Swapping side chains on a minibinder for a bacterial anti-sigma factor antagonist

Target, a bacterial anti-sigma factor antagonist: MLEGGRLGRSAVISPVGEVDMHESPALRETLLAAVADRPAAVVADLAGVTFMDSSGVATLVEAMKAAKAAGVRFSLCSMSGKVRDVFELARLDKFFTLAATRREALGG

Starting minibinder: MKTKEELTDELLDEYPRAMRRFERAYRRAERRRPLTPAERRAFRREALETFLEIFAAFARRMRRA

All structures and binding effects described here are computed, and none has been measured.

How does the starting design fare with L11I, R20A, F43L and F55M?

Prediction: The mutant scores far below the start, which is kept. No reliable complex emerges. Ala20 cannot form Arg20's salt bridge to target Glu62, and the two replaced phenylalanines had rested against target Met21 and Leu92. Any of these changes could contribute.

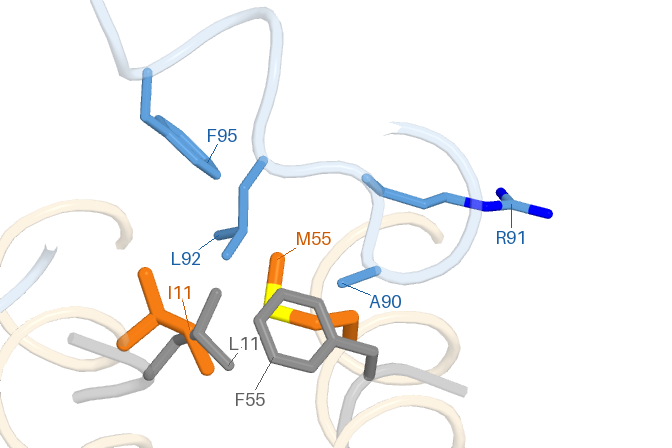
F55M and L11I near target Ala90, Arg91, Leu92 and Phe95, with old side chains gray, new ones orange and target residues blue. Only one of the repeated predictions is pictured each time, with dashes for its possible hydrogen bonds; the description keeps to bonds found in a majority of the models.

What follows from R20E, E30Q, F43Y and R44Q?

Prediction: These swaps are predicted to impair binding severely, leaving the placement uncertain, and are dropped. Glu20 would put an acid beside target Glu62, while neutral Gln44 cannot reproduce Arg44's salt bridges to target Glu18 and Asp20.

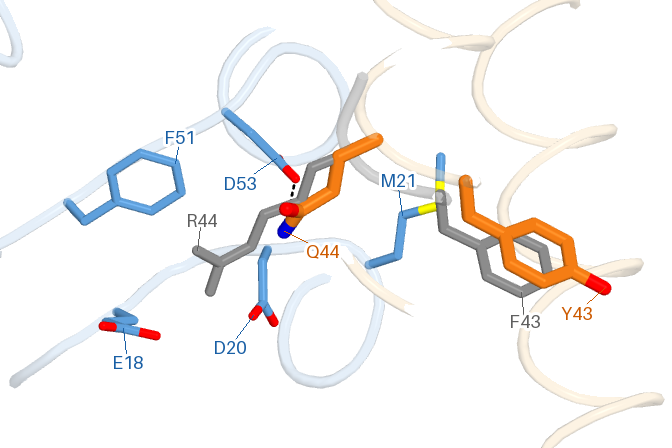
R44Q and F43Y near target Glu18, Asp20 and Met21.

What do T8A, L52A and A57E do?

Prediction: The mutant underperforms badly in silico and is set aside. Ala8 still touches target Phe95, and positions 52 and 57 make no steady contact before or after. Elsewhere, binder Arg40 loses its salt bridges to target Asp20 and Glu23, and binder Ala47 its backbone hydrogen bond to target Ser54. The swapped residues' own contacts do not explain this.

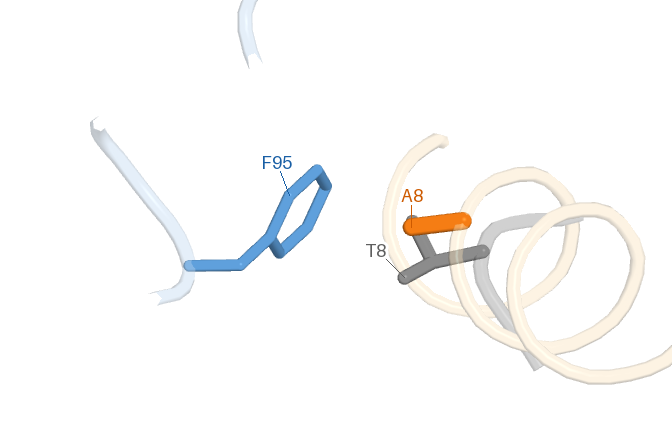
T8A beside target Phe95.

How do P34G, R44H and F55S compare?

Prediction: They score far below the start, which stays. His44 hydrogen-bonds to target Asp53 in place of Arg44's salt bridges. Ser55 trades packing on target Leu92 for a hydrogen bond to the backbone of target Ala90, and loop residue Gly34 makes no steady contact. The new polar bonds may be poor substitutes for charge pairing and hydrophobic burial.

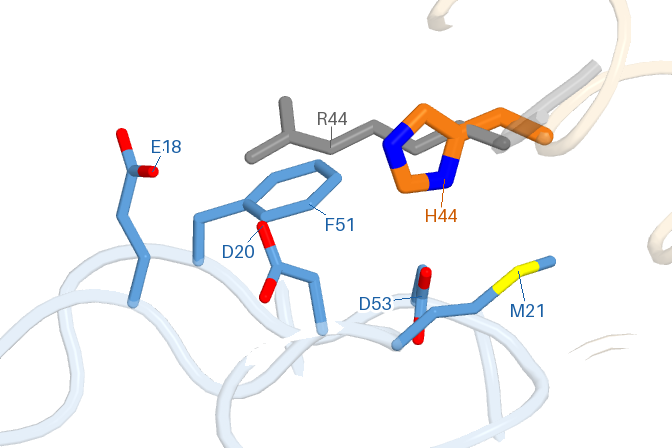
R44H near target Glu18, Asp20 and Asp53.

What happens with P16K, E30S, R40E and R44E?

Prediction: Binding is predicted to be greatly impaired, with no dependable docking, so the start is retained. Binder Arg40 and Arg44 had paired with target Glu18, Asp20 and Glu23. Two glutamates facing that acidic patch would probably be repelled.

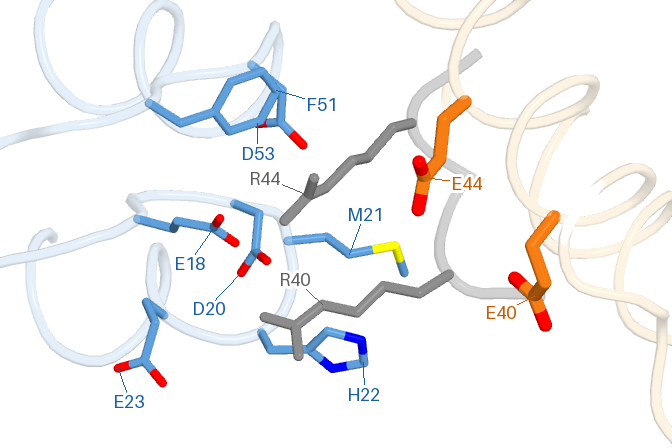
R44E and R40E near target Glu18, Asp20, His22 and Glu23.

Where do M19K, Y26M, R44A and F55L leave the design?

Prediction: It scores far below the start, and the swaps are discarded. The complex is too uncertain to read. Lys19 brings a charge to where methionine lay against target Ser54, Ser55 and Ala58, and Ala44 can form no salt bridge. Either could be costly.

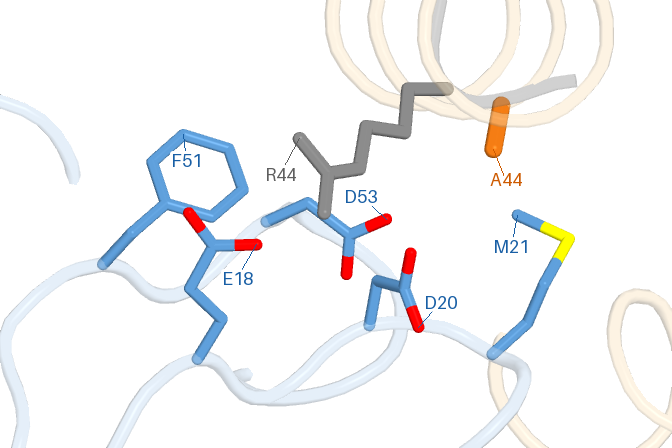
R44A, overlaid on the earlier design's pose, near target Glu18, Asp20 and Phe51.

What is the effect of F22S, E23R, R44I and L52K?

Prediction: This mutant underperforms heavily in silico, lacks a credible placement and is not kept. Binder Glu23 had formed a salt bridge with target Arg28, which an arginine would likely repel. Ser22 also gives up the ring that covered target Met21.

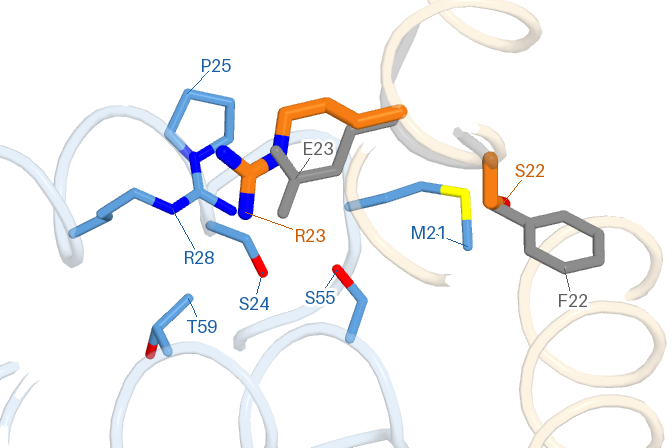
E23R and F22S, overlaid on the earlier design's pose, near target Met21 and Arg28.

How does the design respond to L11F, R20E and F58I?

Prediction: It scores far below the start, which remains the best design so far. No trustworthy complex forms. Binder Leu11 only grazed target Phe95 and binder Phe58 had no steady contact, so suspicion falls on Glu20. It could attract target Arg28 but would oppose target Glu62.

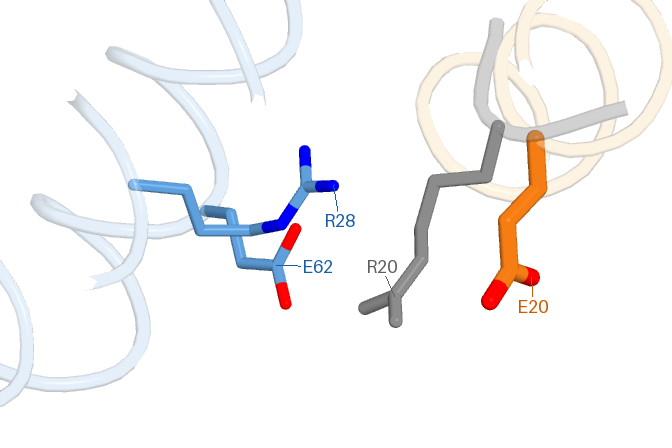
R20E near target Arg28 and Glu62.

What comes of E23N, F43V and R44F?

Prediction: The set is predicted to impair binding sharply and is dropped, with its position on the target unresolved. Asn23 and Phe44 remove charges that paired with target Arg28, Glu18 and Asp20. Val43 offers target Met21 less surface than phenylalanine did.

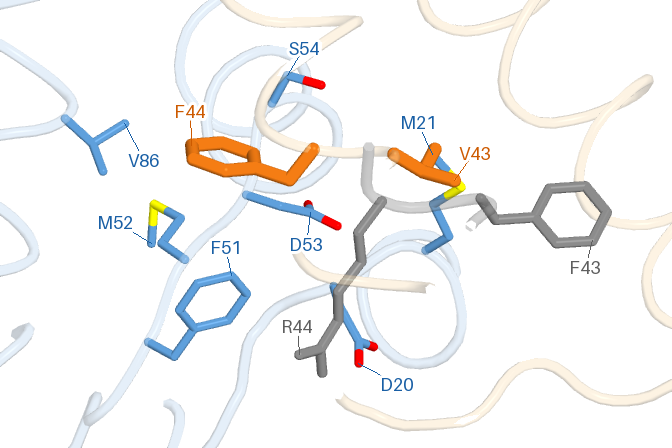
R44F and F43V near target Asp20, Met21 and Phe51.

How do E23P, R40F, R44Q and L52F perform?

Prediction: They underperform by a wide margin in silico, so the start stands. There is no convincing docked structure. Three salt-bridging side chains disappear together, and Pro23 may also distort the binder's first helix.

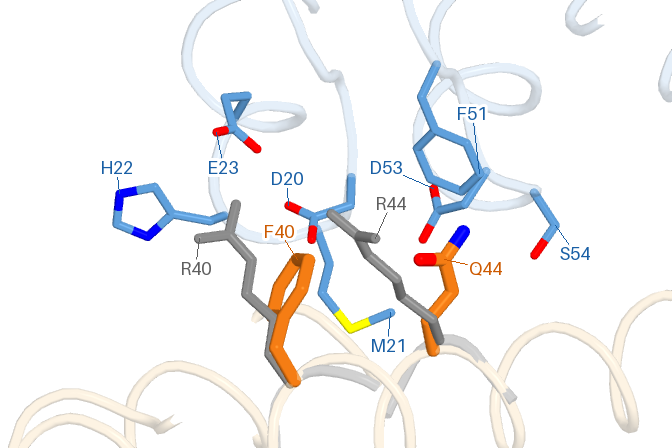
R44Q and R40F, overlaid on the earlier design's pose, near target Asp20, His22 and Glu23.

What results from E23Y, R40Y, F43M and F51A?

Prediction: The mutant scores far below the start and is discarded. Tyr23 still packs against target Met21, Ser24 and Pro25, but loses the salt bridge to target Arg28 and the hydrogen bond to target Ser55. Tyr40 offers target Asp20 a hydrogen bond instead of a salt bridge. Met43 stays on target Met21, while Ala51 no longer reaches target Ser54 or Ala90. Lost charge pairs and lost bulk may both matter.

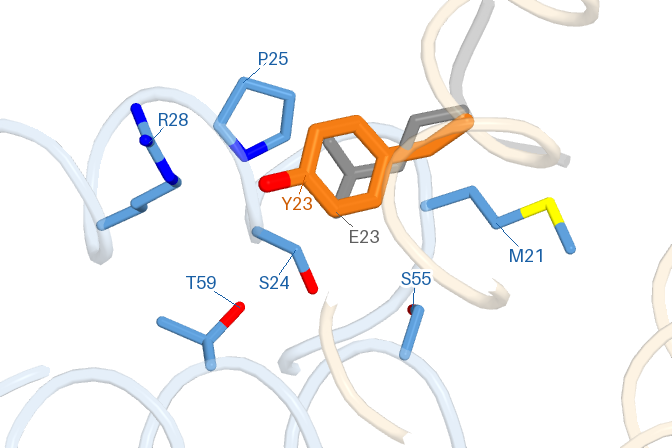
E23Y near target Met21, Pro25, Arg28 and Ser55.

What do Y26Q, E30N and F58S bring?

Prediction: A large impairment of binding is predicted, with no reliable placement, and none is adopted. Binder Tyr26 had covered target Met21 and His22, and binder Glu30 had hydrogen-bonded to that histidine. The smaller amides may serve this patch less well, and Ser58 could weaken the binder's own fold.

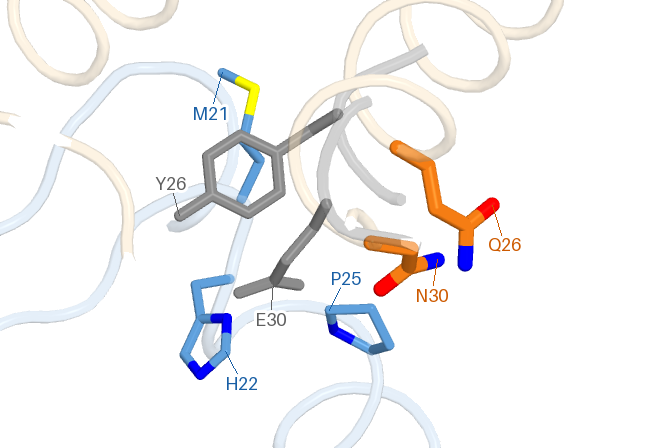
Y26Q and E30N, overlaid on the earlier design's pose, near target Met21, His22 and Pro25.

How do L12M, Y15I and F55Y fare?

Prediction: The mutant scores about level with the start, which is retained. Met12 keeps leucine's packing on target Val61 and Lys65 and adds target Met64 and Phe95. Ile15 touches only target Ala58, giving up Tyr15's broader packing and its hydrogen bonds to the target backbone. Tyr55 shifts from target Leu92 to Arg91. Gains and losses may cancel.

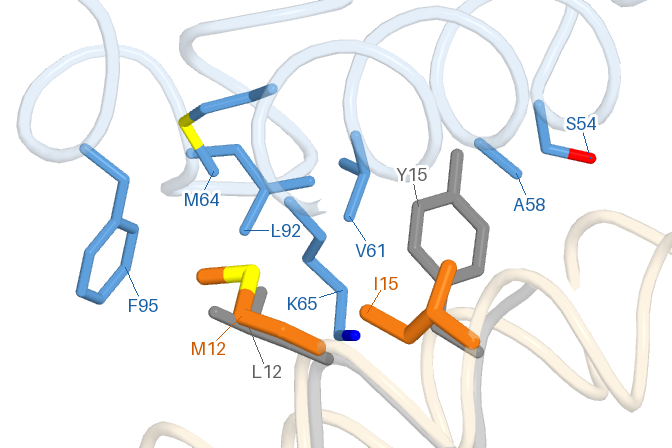
L12M and Y15I near target Ala58, Val61, Met64 and Phe95.

What happens with T8E, L11V and L12R?

Prediction: This combination underperforms severely in silico and is dropped, its docking uncertain. Glu8 puts a charge where threonine touched target Phe95, and Arg12 puts one by target Val61 and Lys65. This largely hydrophobic patch probably accommodates them poorly.

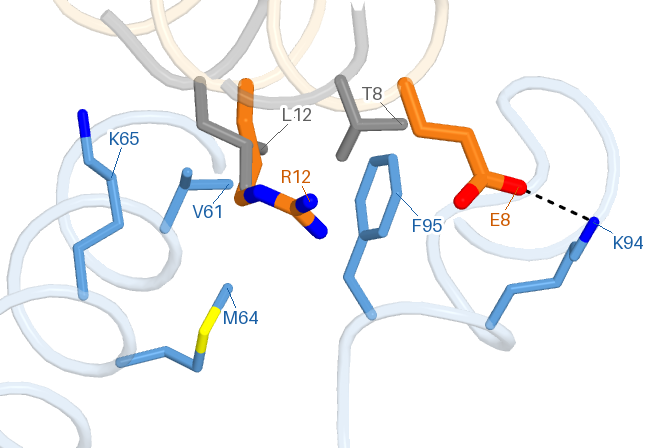
L12R and T8E near target Val61, Lys65 and Phe95.

What is the outcome of E23Q, R40N and F55V?

Prediction: The mutant scores far below the start and is set aside. Gln23 retains only a contact with target Pro25, Asn40 has no steady partner, and Val55 touches target Ala90 instead of Leu92. Glutamine is close to glutamate in shape, which suggests that charge matters at position 23, though the swap is not tested alone.

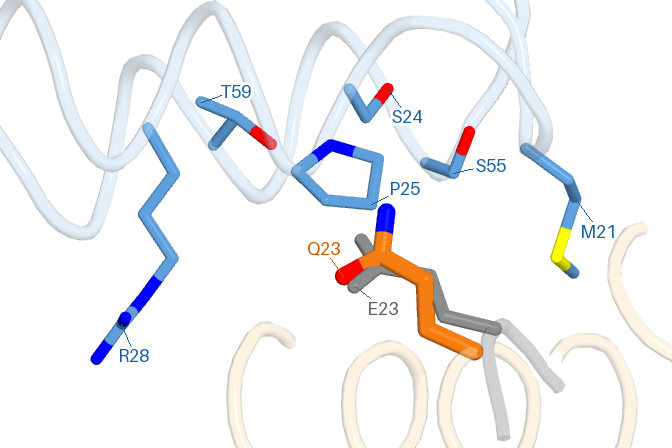
E23Q near target Pro25, Arg28 and Ser55.

How does the design do with L12F, D13N, P16I and E39D?

Prediction: The mutant outperforms the start in silico and becomes the best design so far, with all four swaps carried forward. Phe12 extends leucine's packing on target Val61 and Lys65 to Met64, Leu92 and Phe95, plausibly burying more hydrophobic surface. Ile16 lies against target Glu62 and Lys65, where proline touched Val61 and Glu62, and may make a steadier helix. Asn13 only brushes target Lys65, and Asp39 makes no steady contact. Binder Asp9 gains a salt bridge to target Lys65. No single swap can be credited.

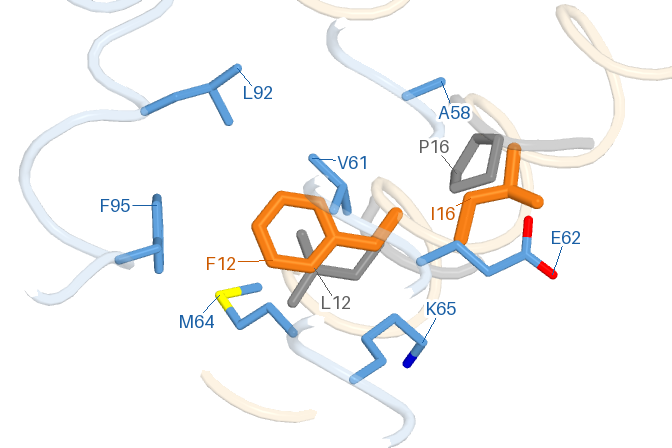
L12F and P16I near target Val61, Glu62, Met64, Lys65, Leu92 and Phe95.

What do L11W, F51M and I54L do to the best design so far?

Prediction: Together they are predicted to improve binding, and all three are kept. Leu11 had no steady contact, whereas Trp11 packs on target Leu92 and Phe95. Met51 preserves phenylalanine's contacts with target Ser54 and Ala90, and position 54 still has no steady partner. Binder Tyr15 also reaches target Leu92, while binder Arg40 lets go of target Asp20 and His22. Added hydrophobic packing may outweigh that loss, though the swaps are not tested separately.

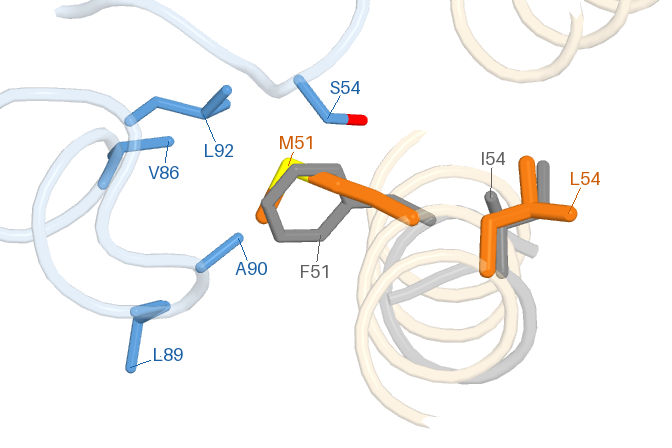
F51M and I54L near target Ser54, Leu89, Ala90 and Leu92.

The best design overall carries L11W, L12F, D13N, P16I, E39D, F51M and I54L: MKTKEELTDEWFNEYIRAMRRFERAYRRAERRRPLTPADRRAFRREALETMLELFAAFARRMRRA

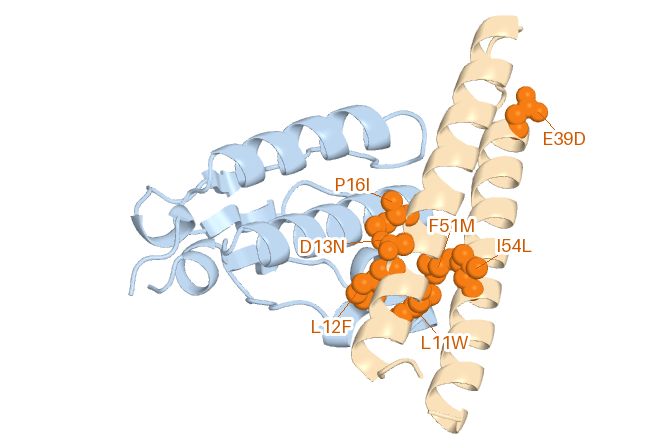
The whole final complex, with the target pale blue, the binder pale orange and side chains that differ from the start as orange spheres.

Against this target, the predictions favor large hydrophobic side chains over the patch formed by target Val61, Met64, Leu92 and Phe95, supplied here by binder Trp11 and Phe12 with Ile16 alongside. Binder Tyr15, Met19, Met51 and Phe55 extend the packing across target Ser54, Ala58 and Ala90, and the aromatic rings at binder positions 22, 26 and 43 cover target Met21. Tyr15 appears replaceable, at least alongside other swaps.

The predictions also favor matched charges: binder Glu23 with target Arg28, binder Arg44 with target Glu18 and Asp20, binder Arg20 with target Glu62, and binder Asp9 with target Lys65. Every mutant altering position 20, 23 or 44 scores far lower, though each carries other swaps too. Binder Arg40's contacts seem more dispensable, since the best design lacks them. The computed results argue against reversing the paired charges, placing charged side chains on the hydrophobic patch, or shrinking positions 51 and 55 to small residues.